Designing a minibinder against a type II secretion protein E domain

The target is a bacterial type II secretion system protein E domain-containing protein, possibly a single domain of it.

Target sequence: MILIGEIRDTETMEHAIAFAETGHLCLGTLHANNANQALDRIINFFPEERRNQLLMDISSNMKAIISQRLVRTQDGKGRRAAVEILLNTPLIAENILKGHFHNLKEIMTKSRELGMQTFDQALFDLYNEGDISYDEALRNADSVNELRLQIKLKGNRPESSVVMTPLNMVKEETEQQEP

Starting binder sequence: FRRAYALGPLRPPPDGSIVFIVFYKSSDPSAEEEDRLVIRRMVRIAREVAERWARGEEIDPEVFEEIARKYQ

Computed backbone of the complex, before any changes:
């Protein structure tokens, strides 16, 4: 396995592809908010005349894009990772080859049985399991209104069964500062 | 393992978002089971990296290799 570190330019991306084509498992990182943004950033490392070849190389050699966000836990004492998982199935590969990155989120949403998931699905699971609050899930969502509706329709947490922190204990600094 | 482009610890960005990209070309189209195992391994590695970052840990290349070996 080869760790490349942060991919910031064409040379690094070309080395990752070359290692994969010679049968090595290769891992790179990017600063990006999700798989779509990561692919856009990668494309922008390359001049336009080289982009079709790059899309072919990605569609052939990329296996997964795993995106992560840190969200606050329900008790406010820690953080959890919400994980988006894109797998390069034939349908995903076809859309990457065509540069149709806007289709990827819908495909991931519909492909949970293949091991894919969006951020909003990960946030739903974390909320539904009691790990994060309703407000934290919505604050971090890519589609706030769609996540709100899913929680309303599919949530099995109709009301917190844990001890709720009283409002006067959460944010008292402003109230105590006003005589 | 080759670390030619490892320039320092893997740190979360200030907004807490980071992407792992996995590159792998199987030599045989009938290697679908091997591909599935590789992907499961990479998801487990990415999840542990995230959990360590949530605890405030930095992940230098040596720590990352230990995590990767843990999930062989």
């Amino acid at each position: 396995m080869i760790l490349i570190g942060e991919i910031r330019d064409t040379e690094t991306m070309e080395h990752a592809i070359a290692f994969a084509e010679t049968g090595h498992l290769c891992l790179g990182t990017l600063h990006a908010n999700n798989a779509n943004q990561a692919l856009d950033r990668i494309i922008n490392f390359f001049p336009e005349e080289r982009r079709n070849q790059l899309l072919m190389d990605i569609s052939s050699n990329m296996k997964a894009i795993i995106s992560q966000r840190l969200v606050r836990t329900q008790d406010g004492k820690g953080r959890r990772a919400a994980v988006e998982i894109l797998l390069n199935t034939p349908l995903i590969a076809e859309n990457i080859l065509k540069g149709h990155f806007h289709n990827l989120k819908e495909i991931m949403t519909k492909s949970r049985e293949l091991g894919m998931q969006t951020f909003d699905q990960a946030l739903f699971d974390l909320y539904n399991e009691g790990d994060i609050s309703y407000d934290e899930a919505l604050r971090n969502a890519d589609s706030v209104n769609e996540l709100r509706l899913q929680i309303k329709l599919k949530g099995n947490r109709p009301e917190s069964s844990v001890v709720m922190t009283p409002l006067n204990m959460v944010k008292e600094e402003t109230e105590q500062q006003e005589p | 393992f080759r670390r030619a482009y490892a320039l320092g610890p893997l740190r979360p960005p200030p907004d807490g978002s980071i992407v792992f990209i996995v590159f792998y070309k199987s030599s045989d189209p009938s290697a679908e089971e091997e591909d599935r195992l590789v992907i499961r391994r990479m998801v487990r590695i990415a999840r542990e990296v995230a959990e360590r970052w949530a605890r405030g840990e930095e992940i230098d290349p040596e720590v990352f290799e230990e995590i990767a070996r843990k999930y062989q």

All structures and effects on binding described here are computer predictions, not measurements.

What does the binder mutation I18L do? Predicted binding is stronger, and this candidate becomes the running best. The strand residue keeps its backbone hydrogen bond to target Q68 and now also rests against target T29, suggesting that leucine's shape fits here better.

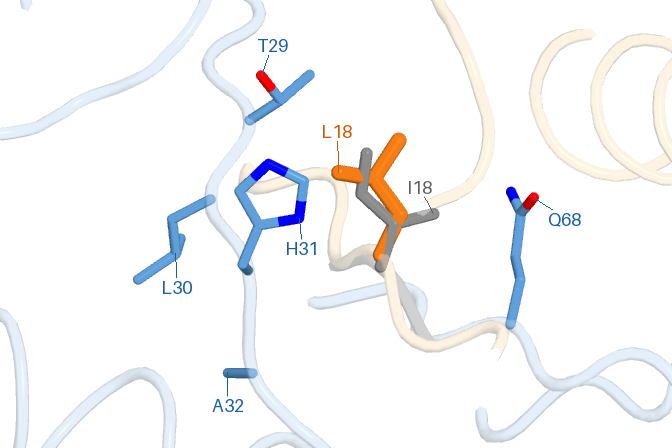
I18L, with the old side chain in gray, the new one in orange, and target residues including T29 and Q68 in blue. Dashes in these pictures mark polar contacts in a single prediction; the text counts only contacts that most of the models share.

How does K25D/A54G compare with that running best? It is a poorer predicted binder and is dropped. Loop residue D25 gains a backbone hydrogen bond to target A20, but helix position 54 loses its packing against target R79 and R80. That loss, or an acid placed near target E21, may be responsible.

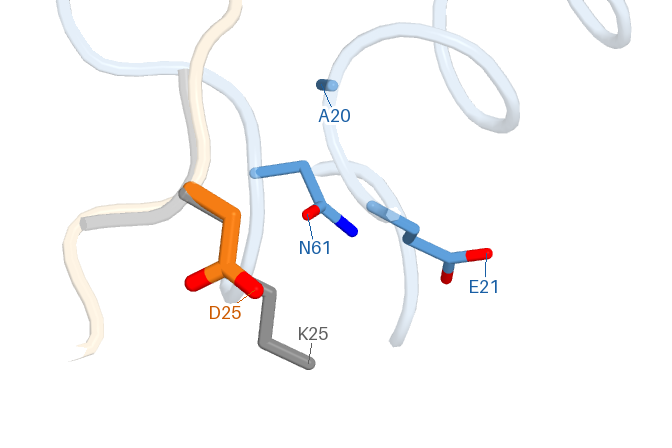
K25D beside target A20, E21 and N61.

What happens with A6V/A46R? Predicted affinity decreases, so neither mutation is kept. Loop residue V6 touches target L3 but gives up a backbone hydrogen bond to target I4. On the first helix, R46 contacts target I66 and Q68 while binder F20 loses Q68, so the long arginine may crowd its neighbors.

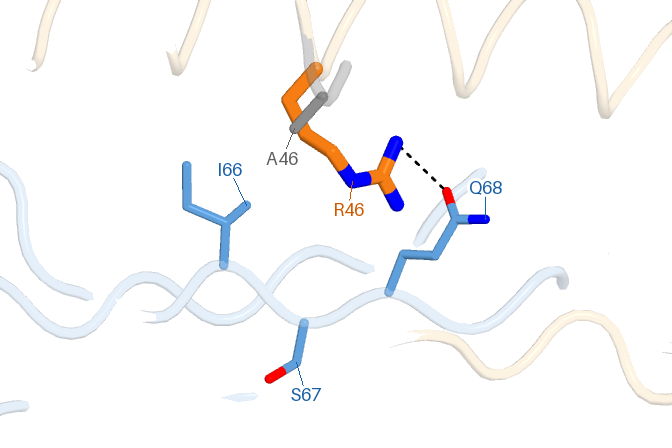
A46R with target I66, S67 and Q68.

Does F23L, in the strand, make a difference? Predicted binding is essentially unchanged, and F23 stays. Leucine no longer reaches target M13 but preserves the backbone hydrogen bond to C26 and the hydrophobic contacts with A16 and M62, which apparently suffice.

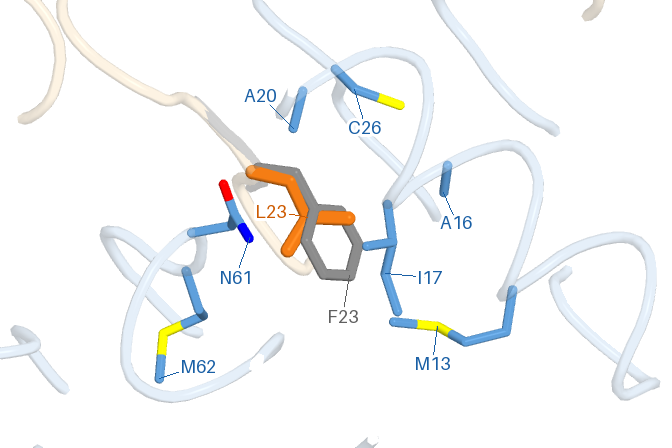
F23L among target M13, A16, C26 and M62.

What is the effect of G8E/M42S? The pair is predicted to strengthen binding and is carried forward. Loop position 8 has no lasting target contact before or after, and helix position 42 largely withdraws from target M1, L25 and L27. Binder V22 and R41 now meet target L27 and M1, respectively. The small serine may let them settle closer, though neither mutation is tested alone.

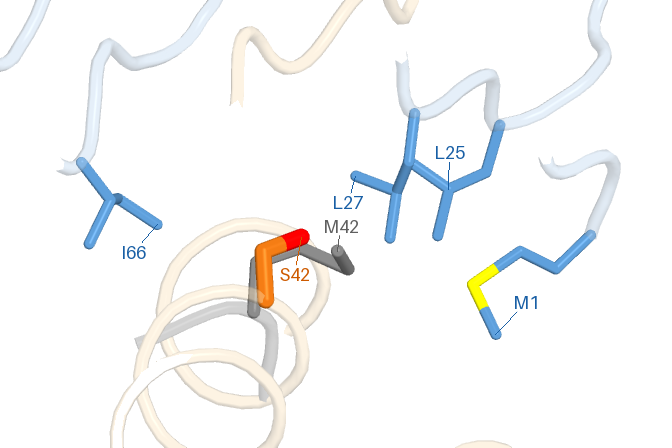
M42S near target M1, L25, L27 and I66.

How does F23I/D35Q fare? Predicted binding is weaker, and the candidate is discarded. I23 trades target M13 and M62 for A20 and N61, while neutral Q35, on the helix, loses the salt bridge to target K63. Either the lost charge pair or the altered packing could account for it.

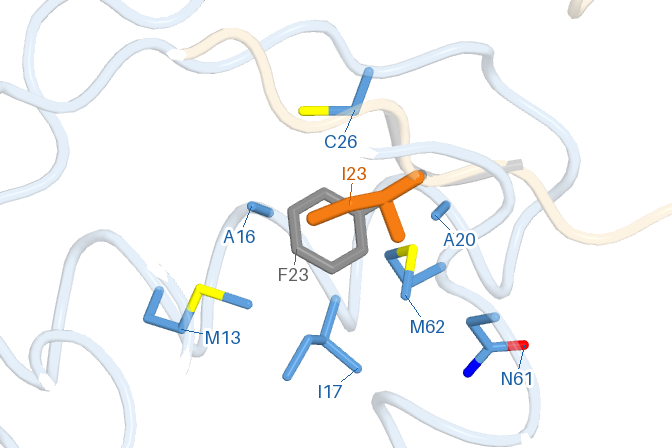
F23I among target M13, A16, A20, N61 and M62.

What about Y5E/V19S? Predicted affinity increases, making this the running best. Loop position 5 still has no stable contact. In the strand, S19 exchanges much of valine's packing for hydrogen bonds to target S67 and the backbone of A32, so a small hydroxyl group seems to suit this partly polar site.

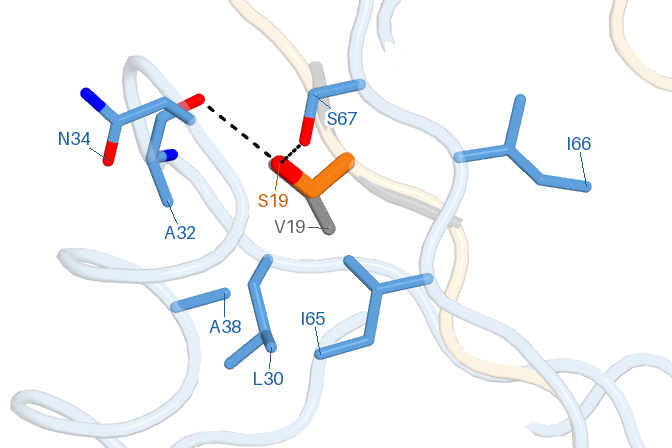
V19S with target L30, A32, A38 and S67.

Where does P12E/S17K lead? Predicted binding is improved, and both mutations are kept. Unlike the proline, loop residue E12 engages the target, lying against L70 and forming a salt bridge with R79. Strand residue K17 still touches target N33 but approaches the like charge of R69. The new salt bridge plausibly outweighs that repulsion.

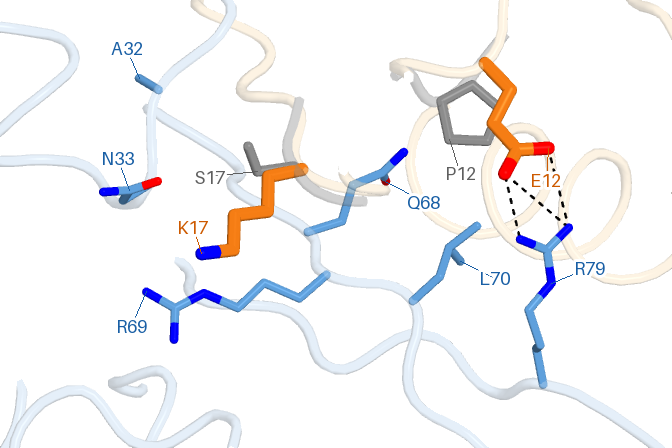
S17K and P12E with target N33, R69, L70 and R79.

What does A6I/F20Y/K25R bring? This candidate is a better predicted binder and takes over as the running best. I6 settles against target L3, and binder E5 and L7 gain backbone hydrogen bonds to target M1 and L3. Y20 shifts its packing from target L27 to I66 while keeping T29, and R25 touches target E21 as lysine did. A better anchored N-terminal loop may explain the gain, but the mutations' contributions cannot be separated.

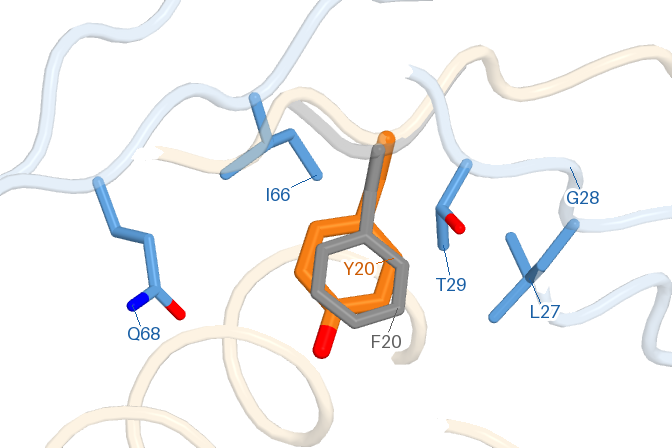
F20Y beside target L27, T29 and I66.

What does S42L do by itself? It is predicted to weaken binding, so S42 remains. Leucine makes contact with target L25, but binder V22 loses target L27 and binder E8 loses target I4. Bulk here appears to disturb other contacts, consistent with the earlier result for M42S.

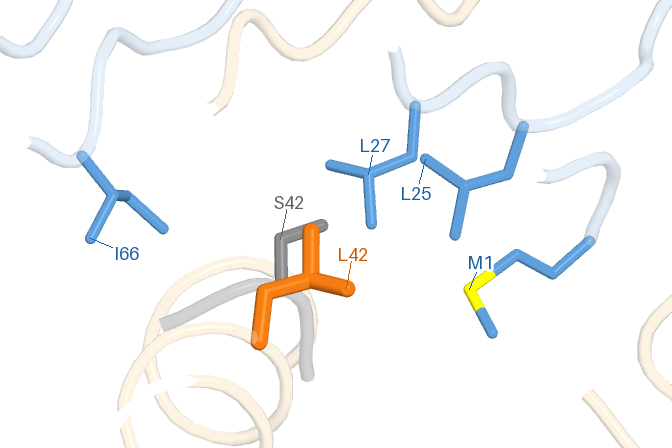
S42L near target L25, L27 and I66.

Does V38A/I39V change anything? Predicted affinity is about the same, and the running best stands. The shorter helix side chains still reach target L25 and K63, respectively, which may be why the trimming is tolerated.

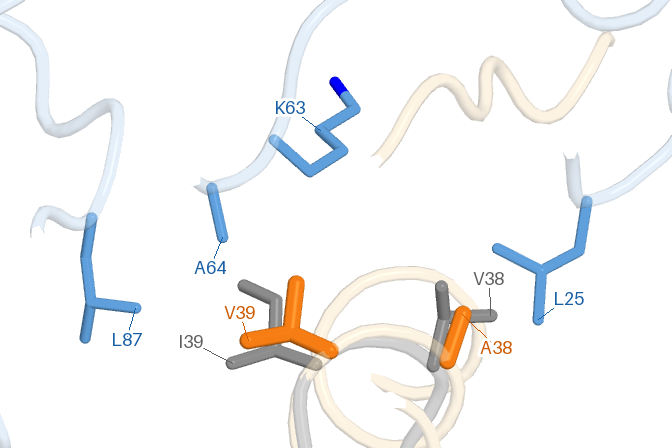
I39V and V38A with target L25, K63, A64 and L87.

How does R41Y/V43I, on the same helix, compare? Predicted binding is unchanged, and the pair is not adopted. Y41 touches target L25 as well as M1, while I43 covers target I66 and I85 just as valine did. Binder I45 loses target M1, perhaps offsetting the added contact.

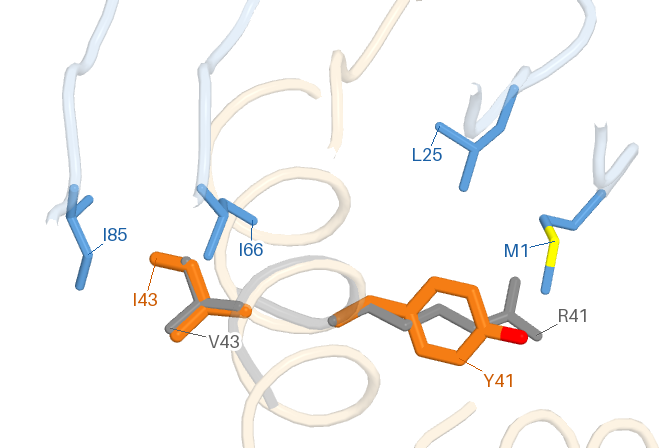
V43I and R41Y with target M1, L25, I66 and I85.

What follows from A4V/F23L/R41Y? Predicted affinity holds roughly level, leaving the running best in place. Loop residue V4 stays on target M1, L23 lets go of target M13, and position 41 moves from target M1 to L25. These look like minor exchanges of hydrophobic contact.

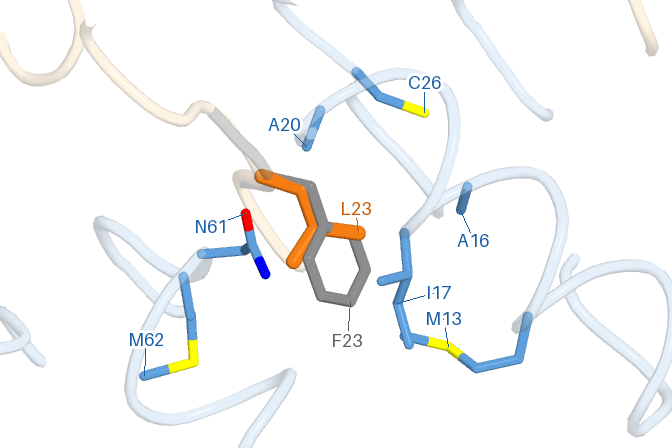
F23L with target M13, A16, I17 and M62.

What is the result of E8R/S42L? Predicted binding is far weaker, and the candidate is rejected. In the running best, binder E8 by now contacts target I4 and G5 and forms a salt bridge with target R8. Arginine loses all of this, and neighboring binder E5 and L7 lose backbone hydrogen bonds to the target. L42 presses against target M1, L25, L27 and I66. Since S42L alone costs less, the charge reversal probably adds to the damage by loosening the loop.

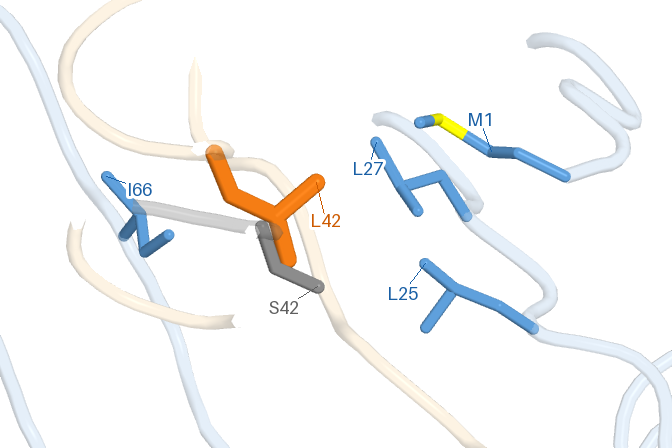
S42L with target M1, L25, L27 and I66.

How does F23L/A46V perform? It is a comparable predicted binder and is not retained. L23 again loses target M13, while V46 sits against target I66 as alanine did. Position 46 seems to accept a modest increase in size.

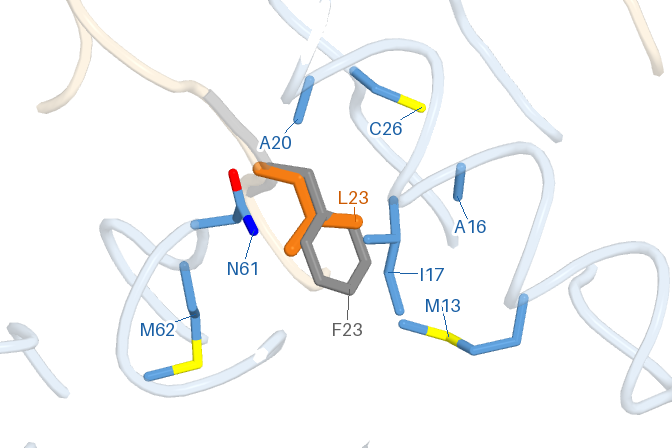
F23L near target M13, A16, N61 and M62.

What about A4V/F23L? Predicted binding stays much the same, as does the choice of running best. V4 only grazes target M1, and L23 keeps the phenylalanine's partners except target M13. Neither diminished contact appears essential.

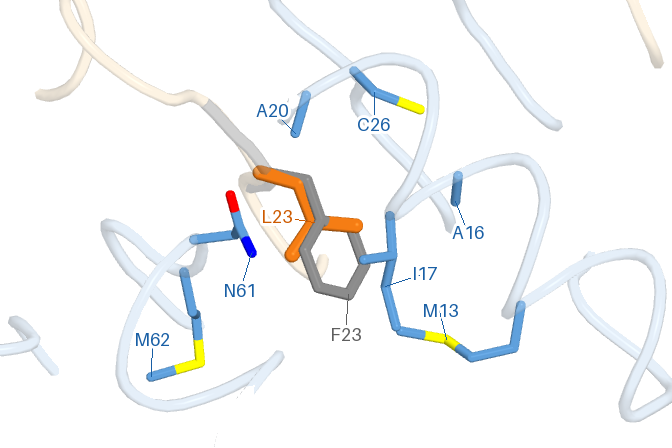
F23L beside target M13, I17, C26 and M62.

What does F23L alone do in this background? Predicted affinity shows no clear change, so F23 is retained. Leucine keeps the backbone hydrogen bond to target C26 and nestles against A16, I17, N61 and M62, suggesting that this site does not need an aromatic ring.

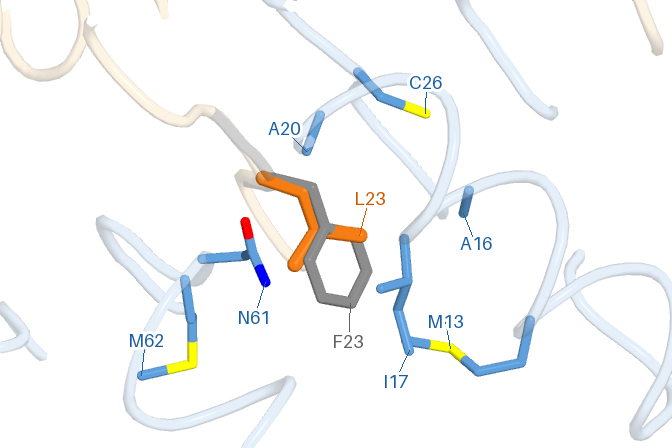
F23L among target A16, I17, C26, N61 and M62.

The best design overall is the candidate that introduces A6I/F20Y/K25R. It carries Y5E/A6I/G8E/P12E/S17K/I18L/V19S/F20Y/K25R/M42S, its predicted binding is far stronger than that of the starting binder, and its interface is modelled with confidence.

Final binder sequence: FRRAEILEPLREPPDGKLSYIVFYRSSDPSAEEEDRLVIRRSVRIAREVAERWARGEEIDPEVFEEIARKYQ

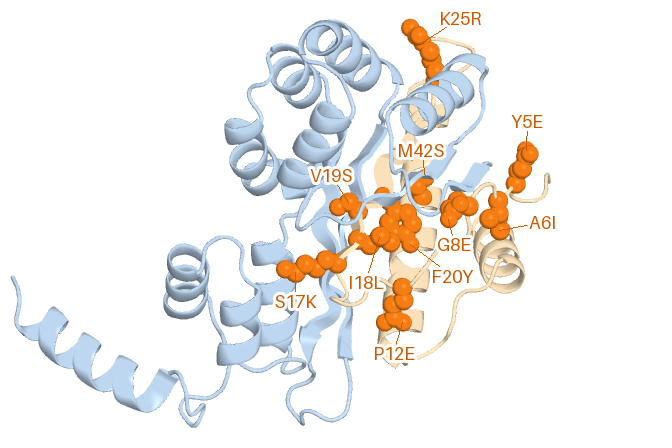
The whole final complex, with the target in pale blue, the binder in pale orange, and side chains that differ from the start as orange spheres.

The predictions favor a binder whose strand, at positions 18 to 23, pairs its backbone with target C26 to L30 on one side and K63 to Q68 on the other. Along that strand they favor leucine at 18, a small hydrogen-bonding residue at 19, an aromatic at 20, and hydrophobic side chains at 21 to 23, with phenylalanine and leucine about equal at 23.

In the binder's N-terminal loop, the favored pattern is hydrophobic residues at 6 and 7 against the target's first strand, and acids at 8 and 12 facing target R8 and R79. The first helix supplies an acid at 35 for target K63, a small residue at 42, and compact nonpolar residues at 43, 46 and 54. Most of these preferences rest on combined mutations or modelled contacts alone. The predictions argue most clearly against leucine at binder position 42 and a positive charge at 8, and more tentatively against arginine at 46, glycine at 54 and removal of the charge at 35.